The target is a YbaK/aminoacyl-tRNA synthetase-associated domain-containing protein from the unclassified Microgenomates group.

Target sequence: MEGKPPSARELDKKGILYKLVSHLNSAHTAEEAAREIGLRLGQIVKSLLVEGHRHPPILVLVPGDKKIHFGKLGKILGDKSVFLCSPERTLEVTGYPVGIVTPFGLKTQLPIIIEEIVLEKDEVAVSSGTWGFEIVLSVNELKKATEAKIALFTK

Starting nanobody: DVQLVESGGGLVQPGGSLRLSCAYSGSGFSDAIFDWYRQAPGKERELVAGISYSIIKYADSTNYADSVKGRFTISRDSAKNTVYLQMNSLKPEDTAVYYCNAGRWDDDELHEYWGQGTQVTVSS

Folding the sequences together gives this model.
């Protein structure tokens, strides 16, 4: 199989500077991934699919040491009920199973929101969409690659 | 302390128009998620239209029930703390009590507020 995941191929096409970094396939949590690649937990950025009763799915990028504040996100999206999508819904919409969701190479083009605190970092890691590999890049390259909106929605 | 008061209901002939108002008192108008609901006798309450500010869009976002699309328009005026429902091309099946609802997030808790309702009757 070609050695690059679809996510990395998308970044190449966009001219984004990144590193593809391997780790043990058994590293299934943000804490484990951080330890394996030598980053702080807050530098691991999780990609989570959220949806509202009225709002269609969006992808939110959250640092590994924070959790979604659903009240703030509800206010941001203008929805009285927002929630994490099920594993089945996440796979259906993104093309990635939970645990390896990435903003790159998505099956469906989605709006993306990055938690504002992420931008205080210099370098971050996101999933590659393939177990055992992370994409490491500067926050400036992450912003460029995703064209995401920025908001405060964690706790 | 949030309070909602609807007005503008009345009797109108089919094909006519009405504008409902929902006056909001209290803080947080700009952050509130507004919906108009209606309930006809013997029927369940149903969503008609909603409006809220979307930070992602930098603009108000609106939505409508299929039964009213193209005929009803929801809007708001932040200077008057008022939400409007312009109802055009009214039909007998639009007859109902119309309720204004505001939802406000406080931390992880959603607080909802309801008006007392205003009657709309569409009849020849």
């Amino acid at each position: 199989m070609e050695g690059k995941p679809p996510s990395a191929r998308e970044l190449d096409k966009k001219g984004i500077l990144y590193k593809l970094v391997s780790h043990l396939n058994s590293a299934h949590t943000a804490e484990e991934a951080a330890r394996e690649i030598g980053l702080r937990l807050g530098q691991i950025v999780k990609s989570l699919l959220v949806e509202g009763h009225r709002h269609p799915p969006i992808l939110v990028l959250v640092p590994g040491d924070k959790k979604i504040h659903f009240g703030k996100l509800g206010k941001i999206l203008g929805d009285k009920s927002v929630f994490l999508c099920s594993p089945e819904r996440t796979l259906e919409v993104t093309g990635y199973p939970v645990g390896i969701v990435t903003p790159f190479g998505l099956k469906t083009q989605l709006p993306i929101i990055i938690e504002e605190i992420v931008l205080e970092k210099d370098e971050v890691a996101v999933s590659s969409g393939t177990w055992g590999f992370e994409i490491v890049l500067s926050v400036n390259e992450l912003k460029k690659a995703t064209e995401a909106k920025i908001a405060l929605f964690t706790k | 302390d949030v309070q909602l008061v609807e007005s503008g209901g009345g009797l109108v002939q089919p094909g006519g128009s009405l504008r409902l108002s929902c006056a909001y008192s209290g803080s947080g108008f700009s952050d509130a998620i507004f919906d108009w609901y209606r309930q006809a006798p013997g029927k369940e309450r149903e969503l008609v239209a909603g409006i809220s500010y979307s930070i992602i869009k930098y603009a108000d976002s609106t939505n409508y029930a299929d039964s009213v699309k193209g005929r009803f328009t929801i809007s708001r005026d932040s200077a008057k703390n008022t939400v409007y429902l312009q109802m055009n091309s009214l039909k007998p099946e639009d007859t109902a009590v119309y309720y204004c609802n505001a939802g406000r997030w406080d931390d992880d808790e959603l607080h909802e507020y309801w008006g007392q309702g205003t009657q709309v009757t569409v009849s020849s």

All structures and outcomes here are computed predictions, not laboratory measurements.

## Variant 1: positions 33 and 35

With leucine in place of Ile33 and tryptophan in place of Asp35, the binder comes out far behind the starting design in the prediction. Its Ile33 originally rests against target Gly78, Asp79 and Lys80, while Asp35 forms salt bridges with target Arg54 and Lys80. The variant has no reliable pose, plausibly because a bulky neutral ring cannot balance those positive charges.

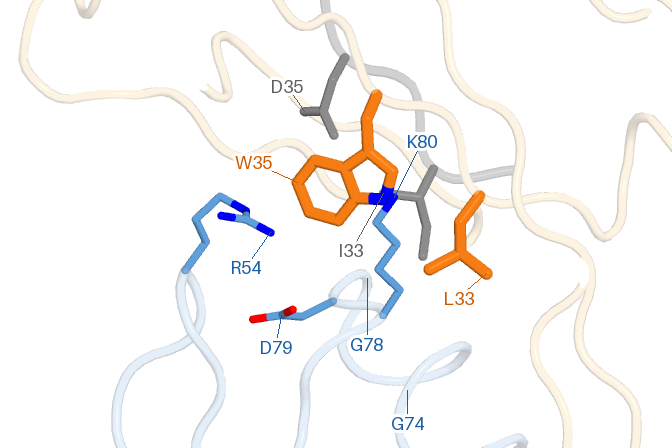
Leu33 and Trp35 near target Arg54 and Lys80, with old side chains gray, new ones orange and target residues blue. The close-ups each come from a single predicted structure, whose polar contacts are dashed; the text counts only contacts that most of the models share.

## Variant 2: positions 35 and 110

Threonine in place of Asp35 and arginine in place of Leu110 make the modelled interaction much weaker. Both original residues touch target Lys80. Removing an acid and adding a base beside that lysine may explain why no convincing complex emerges.

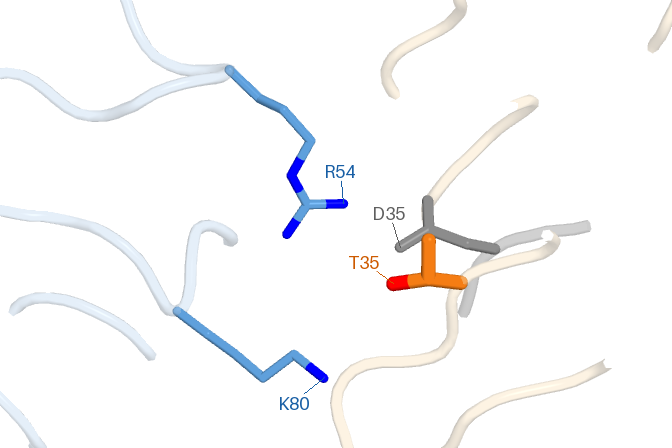
Thr35 beside target Arg54 and Lys80.

## Variant 3: positions 34, 50 and 52

Tryptophan in place of Phe34, aspartate in place of Gly50 and asparagine in place of Ser52 put the binder far behind in the prediction. Phe34 and Gly50 only graze target Arg54, whereas Ser52 hydrogen-bonds to the backbone of target Gly78. Every replacement is larger, so crowding is possible, but the new arrangement is too uncertain to tell.

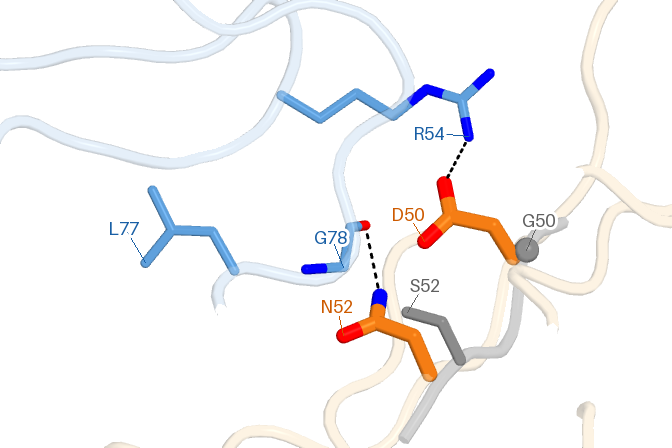
Asn52 and Asp50 near target Arg54, Leu77 and Gly78.

## Variant 4: positions 52, 53 and 55

With arginine in place of Ser52, alanine in place of Tyr53 and tryptophan in place of Ile55, the modelled interaction gets weaker. Arg52 and Trp55 still touch target Gly78 and Ile76, respectively, but both positions lose their hydrogen bonds to the target backbone. The binder shifts, perhaps to accommodate the larger side chains, and its Asp31 loses a salt bridge to target Lys75.

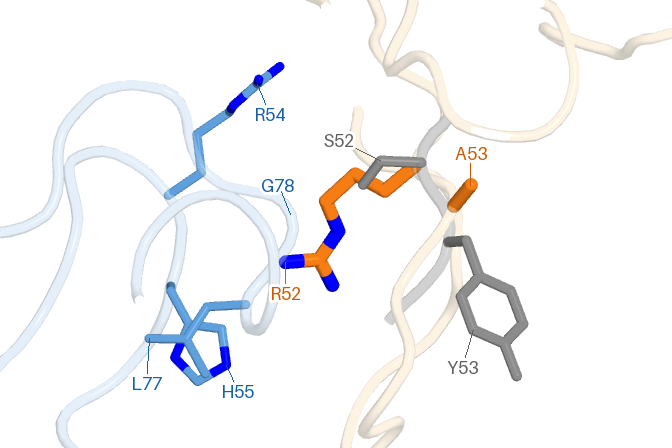
Arg52 and Ala53 near target Arg54, His55 and Gly78.

## Variant 5: positions 107 and 108

Leucine in place of Asp107 and alanine in place of Asp108 greatly weaken the modelled interaction. Asp107 had a hydrogen bond to target His69, and Asp108 a salt bridge to target Lys155. Nonpolar side chains can supply neither, which may be why the binder has no clear placement.

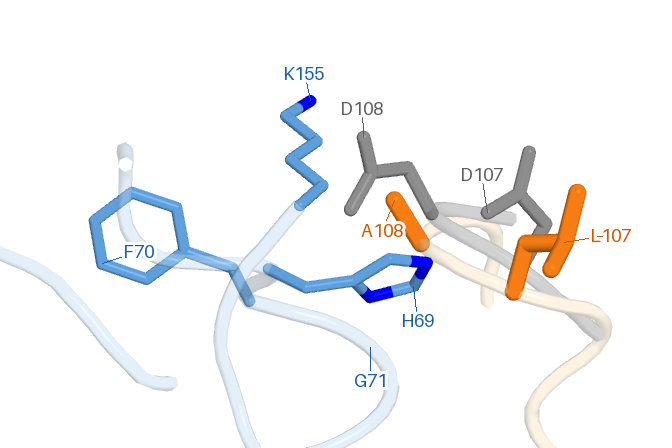
Leu107 and Ala108, overlaid on the earlier pose, near target His69 and Lys155.

## Variant 6: positions 52 and 108

A variant with proline in place of Ser52 and tryptophan in place of Asp108 comes out far behind in the prediction. Its contacts are uncertain. Possible costs are the hydroxyl that reaches target Gly78 and the charge that pairs with target Lys155.

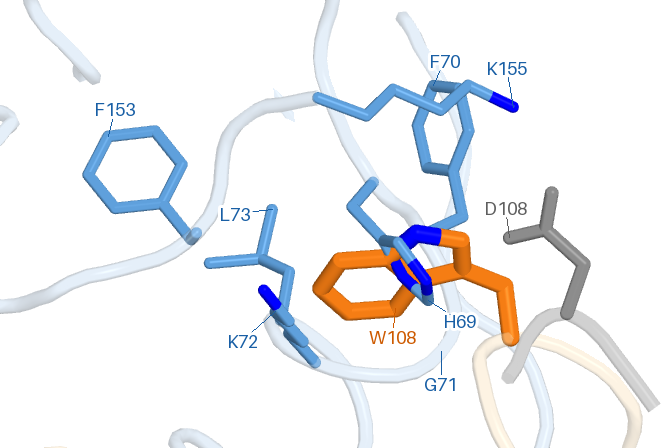
Trp108, superimposed on the earlier pose, near target His69, Phe153 and Lys155.

## Variant 7: positions 31, 33 and 56

Given tyrosine in place of Asp31, threonine in place of Ile33 and arginine in place of Ile56, the modelled interaction gets much weaker. The edits remove the acid facing target Lys75, add polarity against target Gly78, and put a charge where Ile56 meets target Ile113 and Lys149. Without a dependable structure, all three remain suspects.

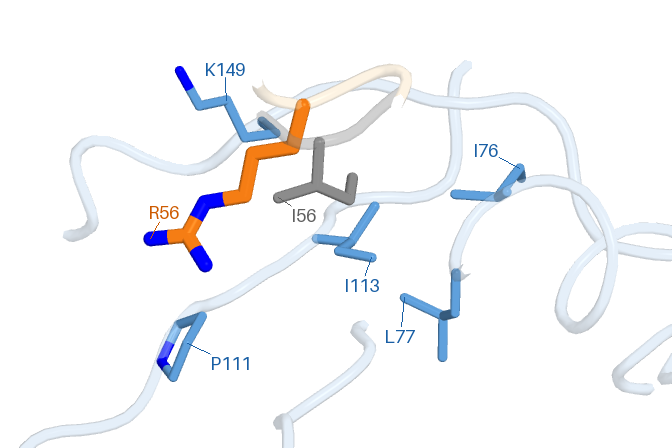
Arg56, laid onto the earlier pose, near target Ile113 and Lys149.

## Variant 8: positions 50, 55 and 107

Asparagine in place of Gly50, valine in place of Ile55 and tyrosine in place of Asp107 leave the binder far behind in the prediction. Valine offers target Ile76 less surface than isoleucine, and tyrosine may not reproduce the hydrogen bond to target His69. The pose is too doubtful to check either idea.

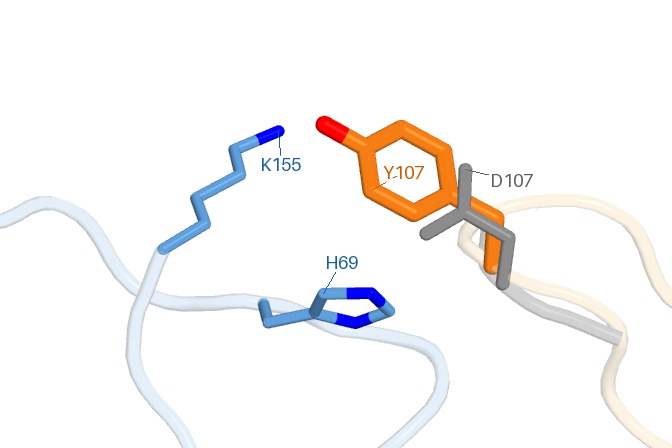
Tyr107 near target His69 and Lys155.

## Variant 9: positions 55, 110 and 112

With valine in place of Ile55, lysine in place of Leu110 and aspartate in place of Glu112, the modelled interaction weakens sharply. Target Lys80 originally lies against binder Leu110 and pairs with binder Glu112. A like charge and a shorter acid could both suit it poorly, though the new contacts are unresolved. The starting nanobody remains the best design so far.

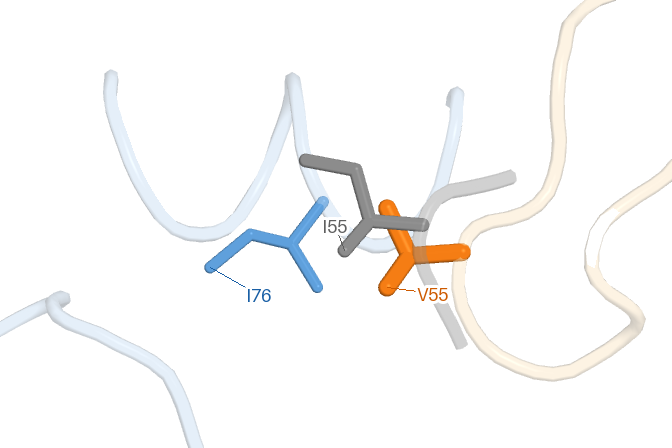
Val55 beside target Ile76.

## Variant 10: positions 54 and 55

Aspartate in place of Ser54 and tyrosine in place of Ile55 bring the binder out ahead in the prediction. Where Ser54 only brushes target Ile76, Asp54 hydrogen-bonds to target His55. Tyr55 preserves the packing and backbone hydrogen bond with target Ile76. The gain may come from adding a polar contact while keeping that anchor. Both edits are carried forward.

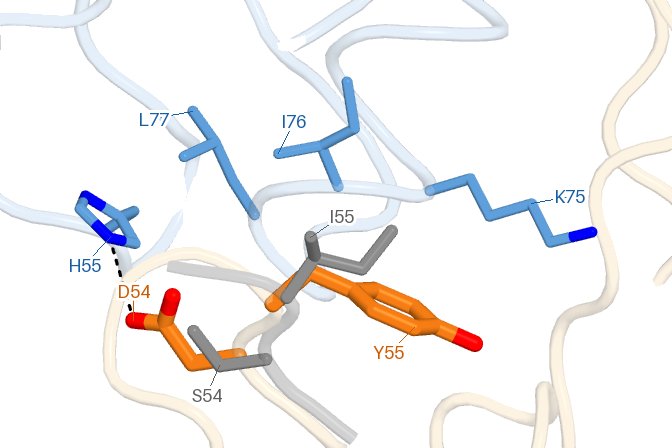
Asp54 and Tyr55 near target His55 and Ile76.

## Variant 11: positions 54, 55 and 108

With threonine in place of Asp54, leucine in place of Tyr55 and tryptophan in place of Asp108, the prediction falls far behind the best design so far. Thr54 touches target Leu77 instead of bonding to target His55, and Leu55 scarcely reaches target Ile76. Trp108 lies against target His69, Lys72 and Lys75, but binder positions 107 and 108 lose their hydrogen bonds to that histidine. The added packing apparently cannot compensate.

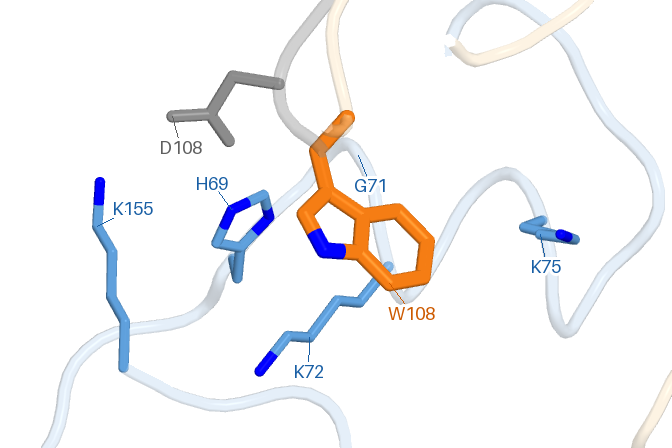
Trp108 near target His69, Lys72 and Lys75.

## Variant 12: positions 33 and 54

Phenylalanine in place of Ile33 and alanine in place of Asp54 make the modelled interaction far weaker. Phe33 extends onto target Gly74 and Lys75, while binder Trp105 loses those contacts and its hydrogen bond to the backbone of target Asp79. This suggests the rings compete for space. Alanine also gives up the bond to target His55.

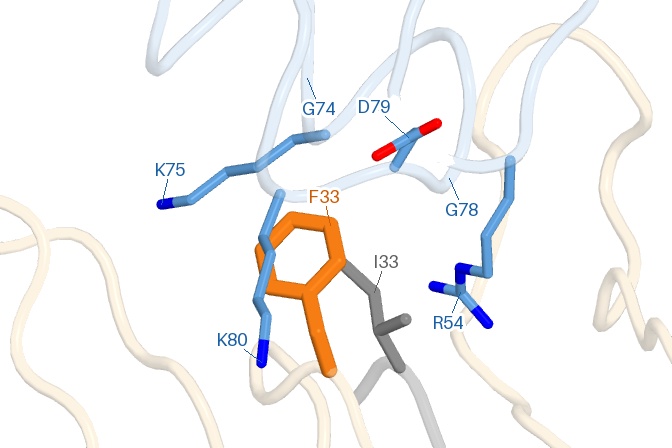
Phe33 near target Gly74, Lys75 and Lys80.

## Variant 13: positions 35, 56 and 58

With glutamate in place of Asp35, valine in place of Ile56 and glutamate in place of Tyr58, the modelled interaction gets stronger. Glu35 keeps the salt bridges to target Arg54 and Lys80, and its longer chain now rests against the lysine. Val56 touches target Ile58 and Ile113. Glu58 forms a salt bridge with target Lys149, which the tyrosine hardly reaches. Better charge pairing may contribute, although no edit is tested alone. This becomes the best design so far.

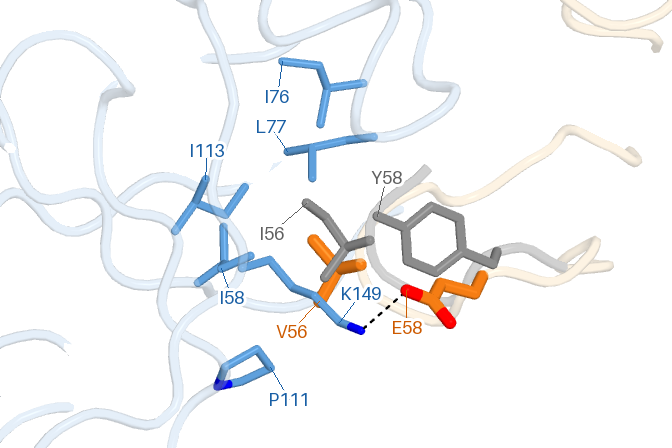
Val56 and Glu58 near target Ile58, Ile113 and Lys149.

## Variant 14: positions 56, 57 and 58

A variant with isoleucine in place of Val56, isoleucine in place of Lys57 and glycine in place of Glu58 comes out ahead in the prediction. The restored Ile56 nestles against target Leu77, Pro111 and Ile113. The salt bridge to target Lys149 disappears, but binder Tyr55 gains packing and a backbone hydrogen bond with that lysine. Neither Ile57 nor Gly58 touches the target consistently, so the contacts leave their roles unexplained. All three edits are kept.

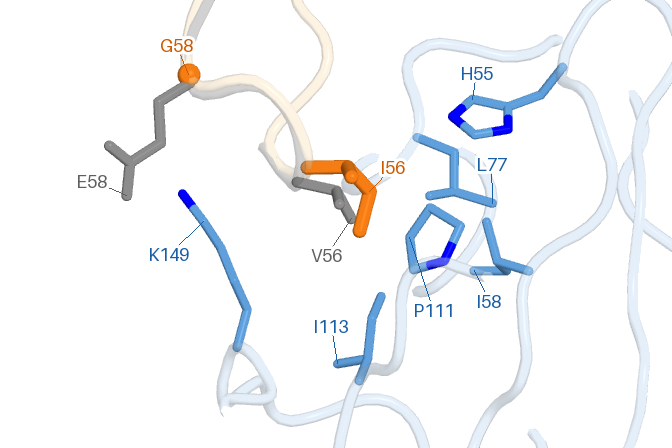
Ile56 and Gly58 with target Leu77, Pro111, Ile113 and Lys149.

## Variant 15: positions 54 and 101

Proline in place of Asp54 and alanine in place of Asn101 greatly weaken the modelled interaction. Their positions lose hydrogen bonds to target His55 and Lys80, respectively. Binder Tyr55 also loses its bonds to target Lys149 and Ile150, perhaps because proline reshapes the loop.

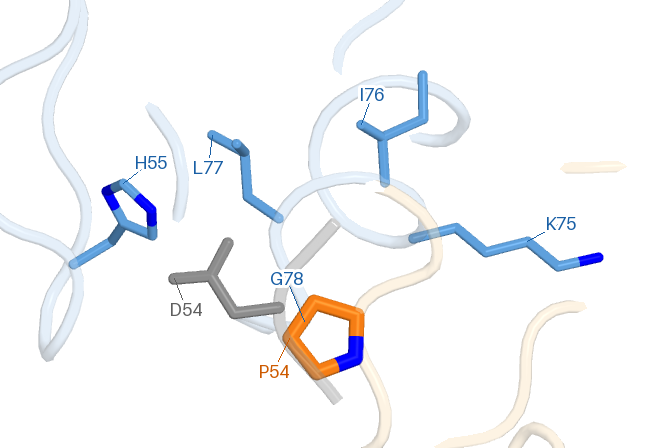
Pro54 near target His55, Leu77 and Gly78.

## Variant 16: positions 54, 101 and 105

With tyrosine in place of Asp54, glutamate in place of Asn101 and glutamine in place of Trp105, the binder comes out far behind in the prediction. Trp105 covers target Gly71, Gly74, Lys75 and Lys80, a surface glutamine is unlikely to span. The partners of target His55 and Lys80 change too, and no trustworthy pose separates these effects.

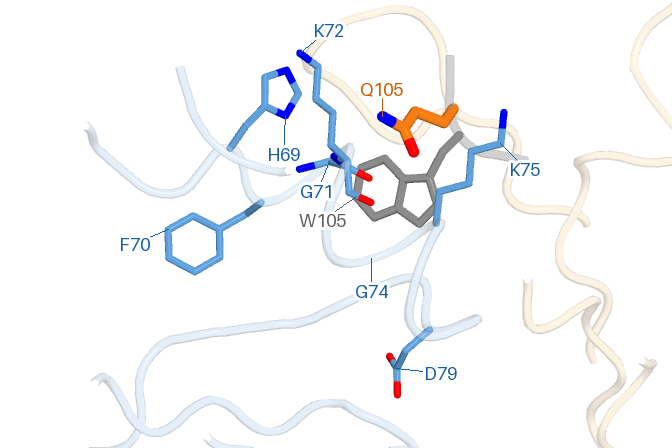
Gln105 near target Gly71, Gly74, Lys75 and Asp79.

## What the predictions favor

Variant 14 is the best overall, far ahead of the start in the prediction. It differs by Glu35, Asp54, Tyr55, Ile57 and Gly58.

Final nanobody: DVQLVESGGGLVQPGGSLRLSCAYSGSGFSDAIFEWYRQAPGKERELVAGISYDYIIGADSTNYADSVKGRFTISRDSAKNTVYLQMNSLKPEDTAVYYCNAGRWDDDELHEYWGQGTQVTVSS

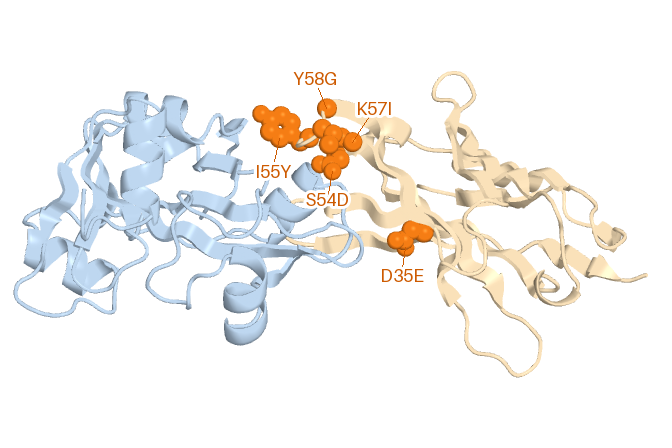
The final complex, with the target pale blue, the binder pale orange and side chains changed from the start as orange spheres.

Around target Arg54 and Lys80, the predictions favor an acid at binder position 35 that reaches both, with binder Asn101, Leu110 and Glu112 surrounding the lysine. Along target residues 71 to 80, they favor a broad aromatic at binder position 105, isoleucine at 33 and a small hydrogen-bond donor at 52.

In the binder's CDR2 loop, the preferred combination is Asp54 for target His55, Tyr55 for target Ile76, Lys149 and Ile150, and a branched hydrophobic residue at 56 for the patch around target Ile113. Binder Asp107 supplies a polar partner for target His69.

The predictions disfavor variants that remove these acids, add positive charge near target Lys80, enlarge binder positions 33 or 52, or sacrifice hydrogen bonds to the target backbone. Because every variant combines edits, each single-position preference remains an inference.